Interviewer: The target is a TrkA C-terminal domain-containing protein from Halobacteria, possibly just one domain of it: MLSLAAVNGRMLASIVLEEEILSPGTQLKLVRTTALGAVGTSLADADIRNRTGCTVVAAERDGKVVTNPEASFVVEADDELVVAGTDENISRFQRQFVS

The starting design is an 85-residue minibinder: SKKFIEELIINFLNILKDLFPDVEESKFDKAHKELEKTLDKSLDNVEKQKKIAEKIAGILGLKEYVKFIYQLLSLIIKVIKKANN

Backbone model:
């Protein structure tokens, strides 16, 4: 039996550590990350897709995972997000929202 | 429950619609029907999960993204399995 807290944290990390198959210009990745720069704003107001090219596919809060969070989802400091994007998308996300 | 699994199928497909906006809606309808038939039966069988990801990628015309689709499907399955415990 998997505990809720241990499963959530380790499951998200294991998903993003899978082997990559490189294709020119088309590789998508899932990355688990914090988003301290968006704390206190909704996903709609953070405007992540337009600002970075990333799509938020899941959020983890208090050991619970919400897939495809609503645009009204307000980011909190302890949230971890799973985002999808190319390497360039992820780099833009990290510069704007991580830290 | 069956309603919870259906909600996660919808979420999975909506994520793919956002990532691949050029894919025809009729292909997502076909993928939806396939997932309704197969997802609940695959929760404890990795080989079935891989086959589902390959089938969905084929239906959507996204064969070069099968690994990504499998990763996303695996996230959905982990959420389903946790809710069933």
């Amino acid at each position: 039996m998997l505990s809720l807290a241990a499963v959530n944290g380790r499951m998200l990390a294991s998903i993003v550590l899978e082997e990559e198959i490189l294709s020119p210009g088309t590789q998508l990745k899932l990355v688990r990350t914090t988003a301290l720069g968006a704390v206190g704003t909704s996903l709609a107001d953070a405007d992540i897709r337009n600002r970075t090219g990333c799509t938020v596919v899941a959020a983890e809060r208090d050991g619970k995972v919400v897939t495809n969070p609503e645009a009204s989802f307000v980011v909190e400091a302890d949230d971890e997000l799973v985002v999808a994007g190319t390497d360039e998308n992820i780099s833009r996300f990290q510069r704007q929202f991580v830290s | 429950s069956k309603k919870f699994i259906e909600e996660l199928i919808i979420n999975f497909l909506n994520i793919l619609k956002d990532l691949f906006p050029d894919v025809e809606e009729s292909k997502f309808d076909k993928a939806h029907k396939e997932l309704e038939k197969t997802l609940d039966k695959s929760l404890d069988n990795v080989e079935k999960q891989k086959k589902i990801a390959e089938k969905i990628a084929g239906i959507l015309g996204l064969k070069e993204y099968v690994k990504f689709i499998y990763q996303l499907l695996s996230l959905i399955i982990k959420v389903i399995k946790k809710a069933n415990n």

Where do they meet?

Designer: Mostly on the target's strands and adjoining loops. The binder's first helix lies against target R49, T55, V57, T67, N68 and A84, while its fourth helix and nearby loops reach L28, K29, L30, V65 and A84. All structures and effects on binding here are computed judgments of a predicted interface, not measurements.

Interviewer: The first step is F68K/L75F. Binder F68 rests on target L28, K29, L30 and A84, while L75 grazes V57 and A58. What happens?

Designer: The modelled interface deteriorates sharply, leaving no reliable pose. A charged lysine probably suits that largely nonpolar patch poorly, though the mutations aren't separated.

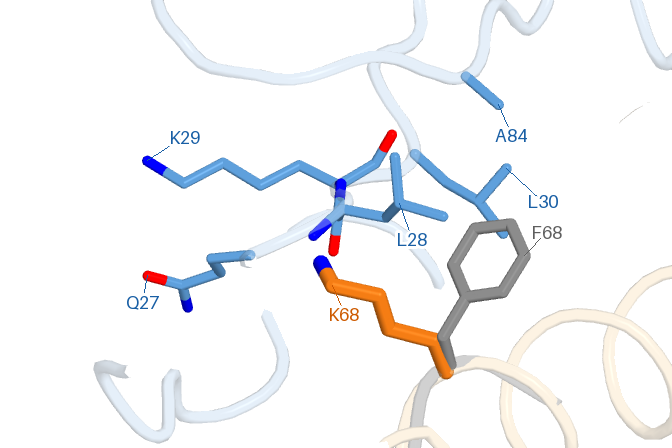
F68K laid onto the earlier pose near target L28, K29, L30 and A84, with the old side chain gray, the new orange and target residues blue. Dashes in these pictures mark polar contacts in a single prediction; a bond that most other predictions lack is treated as absent in the text.

Interviewer: And K67D/Q71K? Binder K67 has no lasting target contact, and Q71 brushes target L30.

Designer: The pair is predicted to be neutral. D67 makes no steady contact and K71 only brushes L30. We keep the starting design.

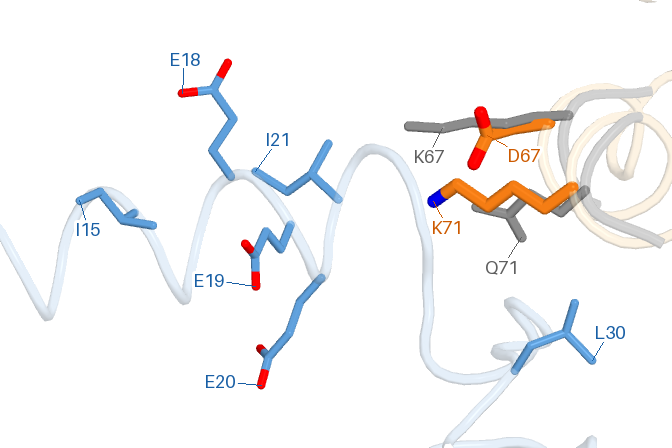
K67D/Q71K, with target E18, E19, E20 and L30.

Interviewer: What about L75Y, replacing the leucine that grazes target V57 and A58?

Designer: Predicted affinity increases, and this becomes the working design. Y75 packs against target L30, V57, A58 and V82 and hydrogen-bonds to E60. Its ring likely fills space the leucine leaves open, while its hydroxyl can reach a polar partner.

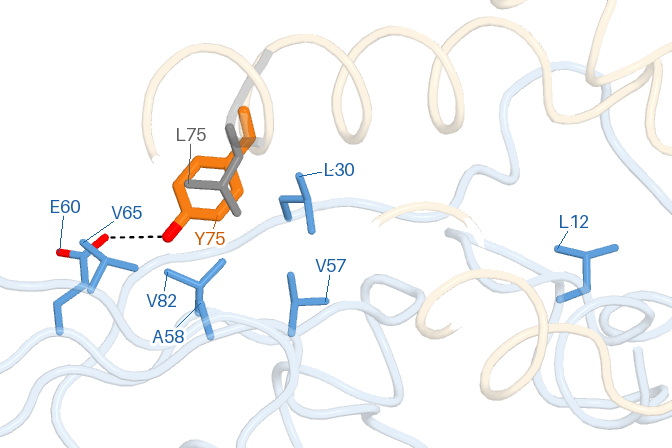
L75Y among target L30, V57, A58, E60 and V82.

Interviewer: Q71H/Y75L changes the glutamine skimming target L30 and swaps that tyrosine back.

Designer: That is expected to reduce affinity, so Y75 stays. H71 still skims L30, but L75 packs only on V82, without the E60 bond. Given the previous step, losing tyrosine is the likelier cause.

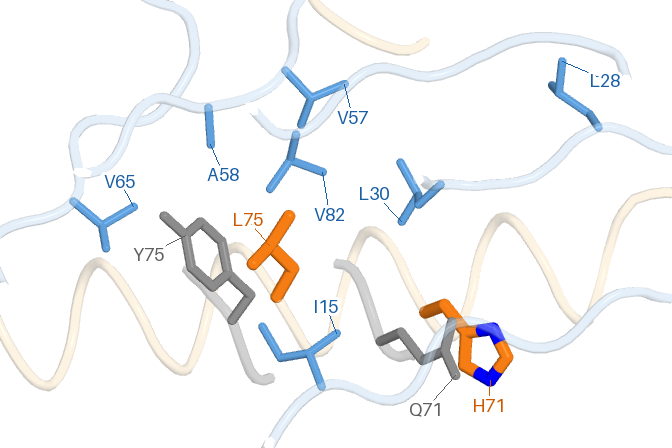
Q71H/Y75L beside target L30, V57, A58 and V82.

Interviewer: How about L19I/I52V? Binder L19 sits on target T55 and A84, and I52, in the third helix, has no steady target contact.

Designer: The modelled interface improves, and both are carried forward. I19 touches the same residues, V52 still touches none, and binder V79 gains target T67. A subtle repacking is possible, but the contacts don't clearly explain the gain or assign it to either mutation.

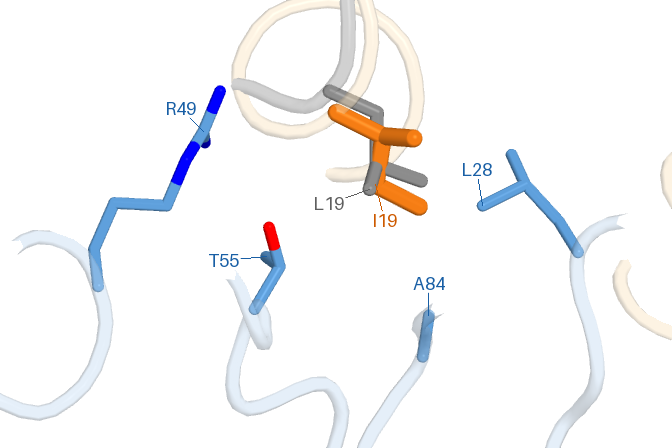
L19I near target T55 and A84.

Interviewer: Next is I15L/F68L. Binder I15 lies on target V57 and N68, and F68 covers L28, K29, L30 and A84.

Designer: Predicted affinity decreases steeply, so both are dropped. L15 keeps its partners, but L68 no longer reaches A84. Leucine may be too small to replace the ring, although I15L could contribute.

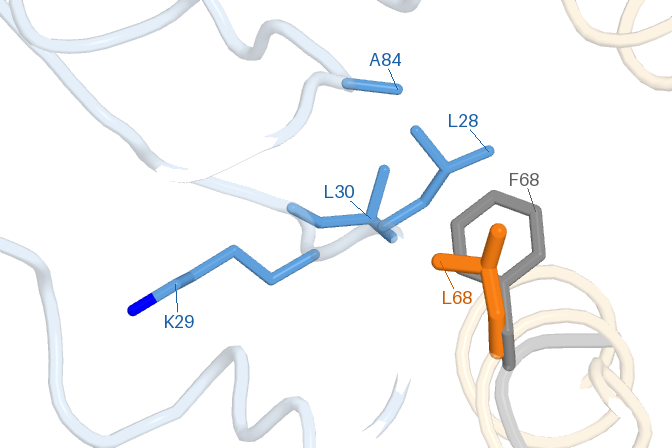
F68L against target L28, K29, L30 and A84.

Interviewer: And I15N alone, putting an amide in place of the isoleucine on target V57 and N68?

Designer: It is predicted to be neutral. N15 still packs on V57 and hydrogen-bonds to N68, perhaps making up for a smaller nonpolar surface. The working design retains I15.

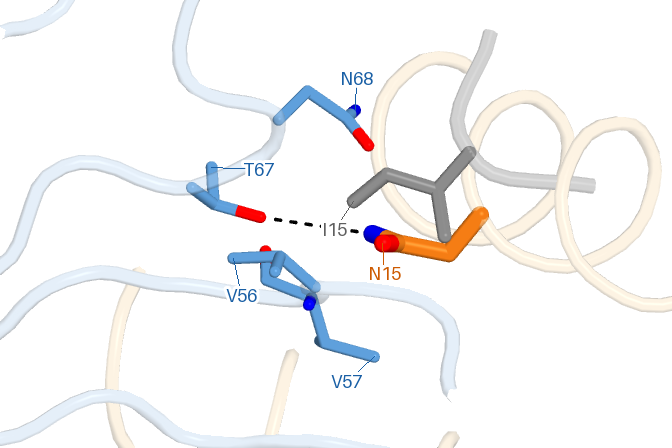
I15N beside target V57 and N68.

Interviewer: Binder F20, in a loop, leans on target L28. What does F20E do?

Designer: It is predicted to diminish binding greatly and is discarded. E20 holds no steady contact, and binder I19 loses target A84. A carboxylate is presumably a poor cover for leucine's hydrocarbon side chain.

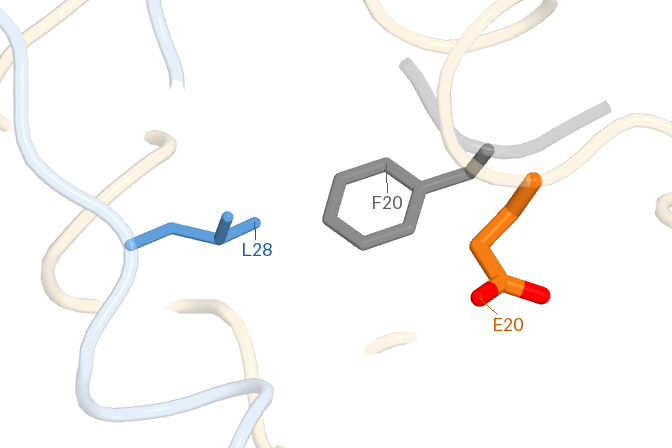
F20E with target L28.

Interviewer: What if the ring on target L28 gains a hydroxyl, with F20Y?

Designer: The modelled interface deteriorates, though less severely, and F20 stays. Y20 hardly reaches L28, binder Y65 loses L28, and I19 loses A84. Both substitutions suggest that this spot disfavors a polar tip.

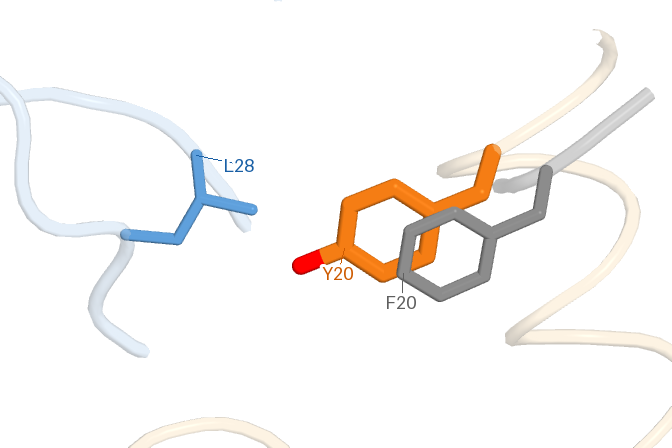
F20Y with target L28.

Interviewer: Then L8K/N11D, in the first helix. Binder L8 began on target T67 but now has no steady contact, while N11 hydrogen-bonds to T67.

Designer: Together they are expected to enhance affinity, and both join the working design. K8 and D11 each hydrogen-bond to T67, and D11 also packs against T67 and N68. Binder L72 gains target V57, while I19 loses A84, so that contact seems dispensable. Polar partners plausibly suit this polar edge, but neither mutation can take sole credit.

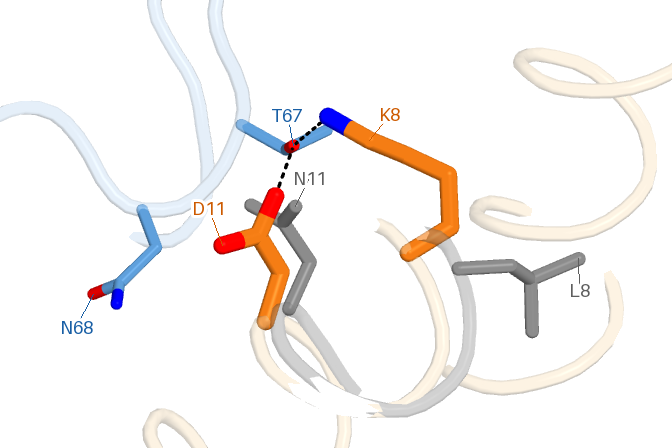
L8K/N11D near target T67 and N68, with the old binder laid onto the new pose.

Interviewer: What about K63L, at a binder loop position with no steady target contact?

Designer: Predicted affinity holds about level. The leucine finds no partner either, and isn't kept.

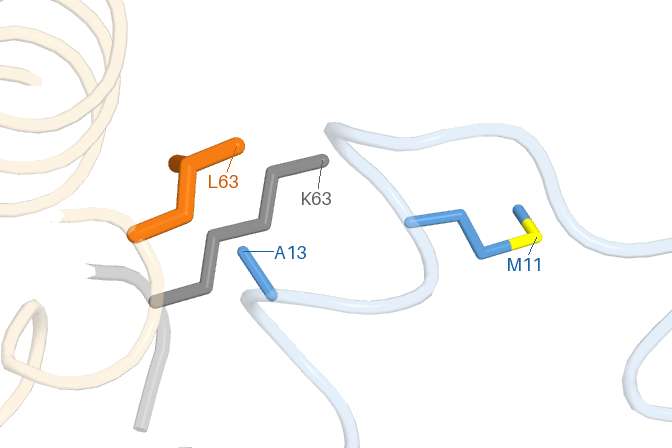
K63L, with target M11 and A13.

Interviewer: E36S/V66K alters the second and fourth helices, where neither residue engages the target.

Designer: The modelled interface is essentially unchanged, probably because neither replacement engages it either. Both are set aside.

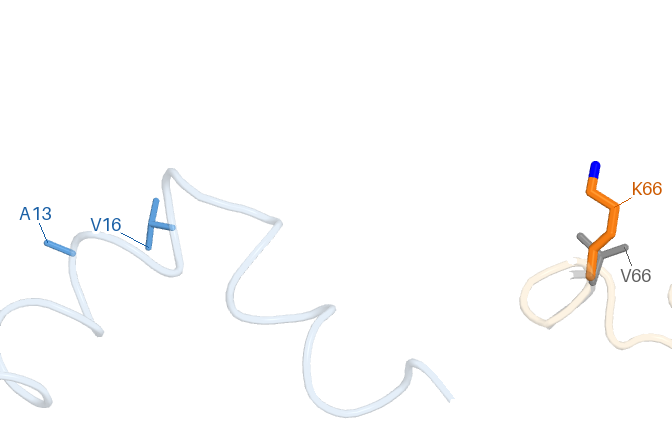
V66K, with target A13 and V16.

Interviewer: And K63P/Q71E? Binder K63 has no regular partner, and Q71 now lightly touches target L28, K29 and L30.

Designer: They are predicted to be neutral and aren't adopted. P63 makes no steady contact, and E71 touches those residues just as lightly. An acid near K29 brings no evident reward here.

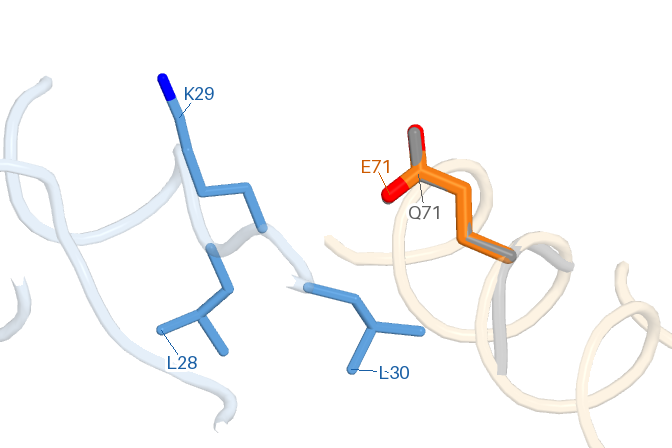
Q71E beside target L28, K29 and L30.

Interviewer: Binder E64 also sits in that loop without a lasting contact. How does E64M fare?

Designer: Predicted affinity barely moves, so E64 remains. Methionine finds nothing steady to pack against.

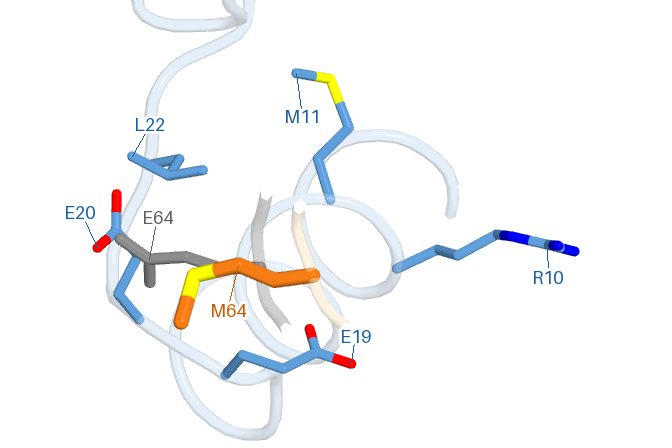
E64M, with target R10, M11, E19, E20 and L22.

Interviewer: And E54L, at a third-helix position with no stable target contact?

Designer: It is predicted to be neutral. The pose shifts, but L54 gains no steady contact, and the working design stands.

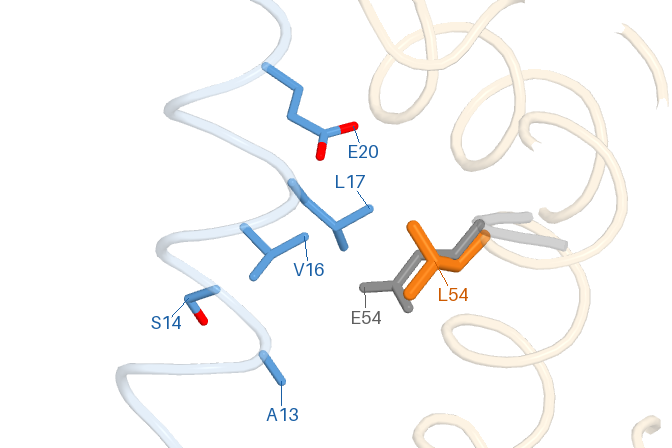
E54L, with target A13, S14, V16, L17 and E20.

Interviewer: F68M puts a flexible chain in place of the ring on target L28, K29, L30 and A84.

Designer: That is predicted to be deleterious, so F68 stays. M68 keeps L28 and L30 but loses K29 and A84, although binder Y75 gains target V65. This single mutation suggests the broad ring matters, consistent with the lysine and leucine variants.

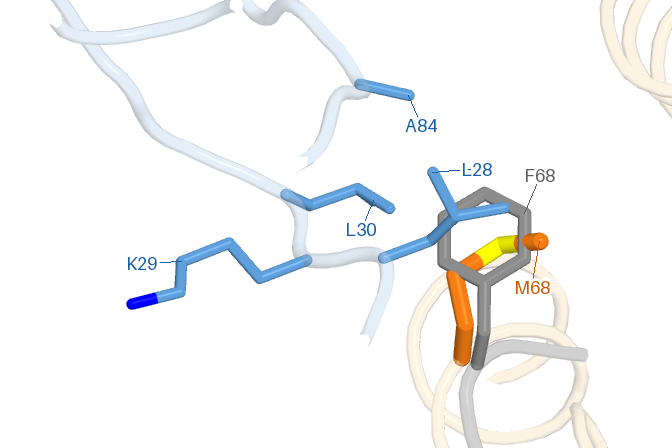
F68M against target L28, K29, L30 and A84.

Interviewer: What about D18N/K50R? Binder D18 has a backbone hydrogen bond with target R49, and K50 has no steady contact.

Designer: Predicted affinity stays about the same, and neither is kept. N18 only grazes R49, T55 and N68, and R50 makes no steady contact. The bond disappears at little apparent cost.

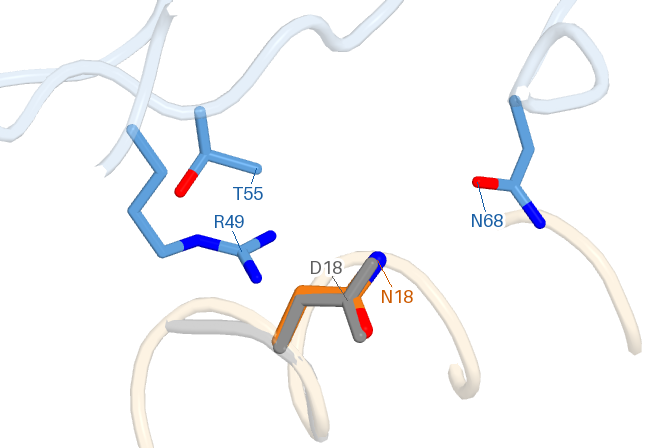
D18N near target R49, T55 and N68.

Interviewer: Which design comes out best overall?

Designer: The one carrying L8K/N11D/L19I/I52V/L75Y, whose modelled interface is confident and greatly improved over the start: SKKFIEEKIIDFLNILKDIFPDVEESKFDKAHKELEKTLDKSLDNVEKQKKVAEKIAGILGLKEYVKFIYQLLSYIIKVIKKANN

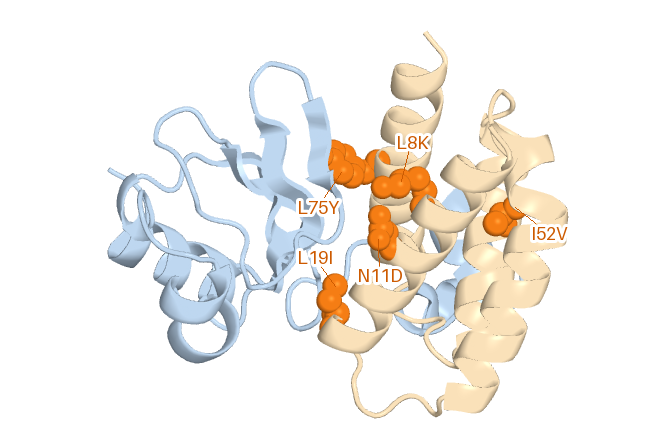
The final complex, with the target pale blue, the binder pale orange and side chains that differ from the start as orange spheres.

Interviewer: So what does this target want from a binder?

Designer: The predictions favor aromatic rings on its nonpolar surface: binder F68 across target L28, K29, L30 and A84, F20 on L28, and Y75 on V57, A58 and V82, hydrogen-bonded to E60. At target T67 and N68 they favor polar partners, with binder K8 and D11 supported as a pair.

Around these, binder I19 rests on target T55, Y65 on L28, L72 on L30 and V57, I76 on T67, and V79 on V65 and T67, while K82 hydrogen-bonds to the backbone of G63. Their individual contributions aren't isolated. Binder position 15 accepts isoleucine or asparagine, and 18 and 71 appear tolerant.

The predictions argue against giving up the ring at binder 68, putting a charge or hydroxyl at 20, or returning to leucine at 75. Adding nonpolar side chains at 54, 63 or 64, where they find no partner, offers no expected gain.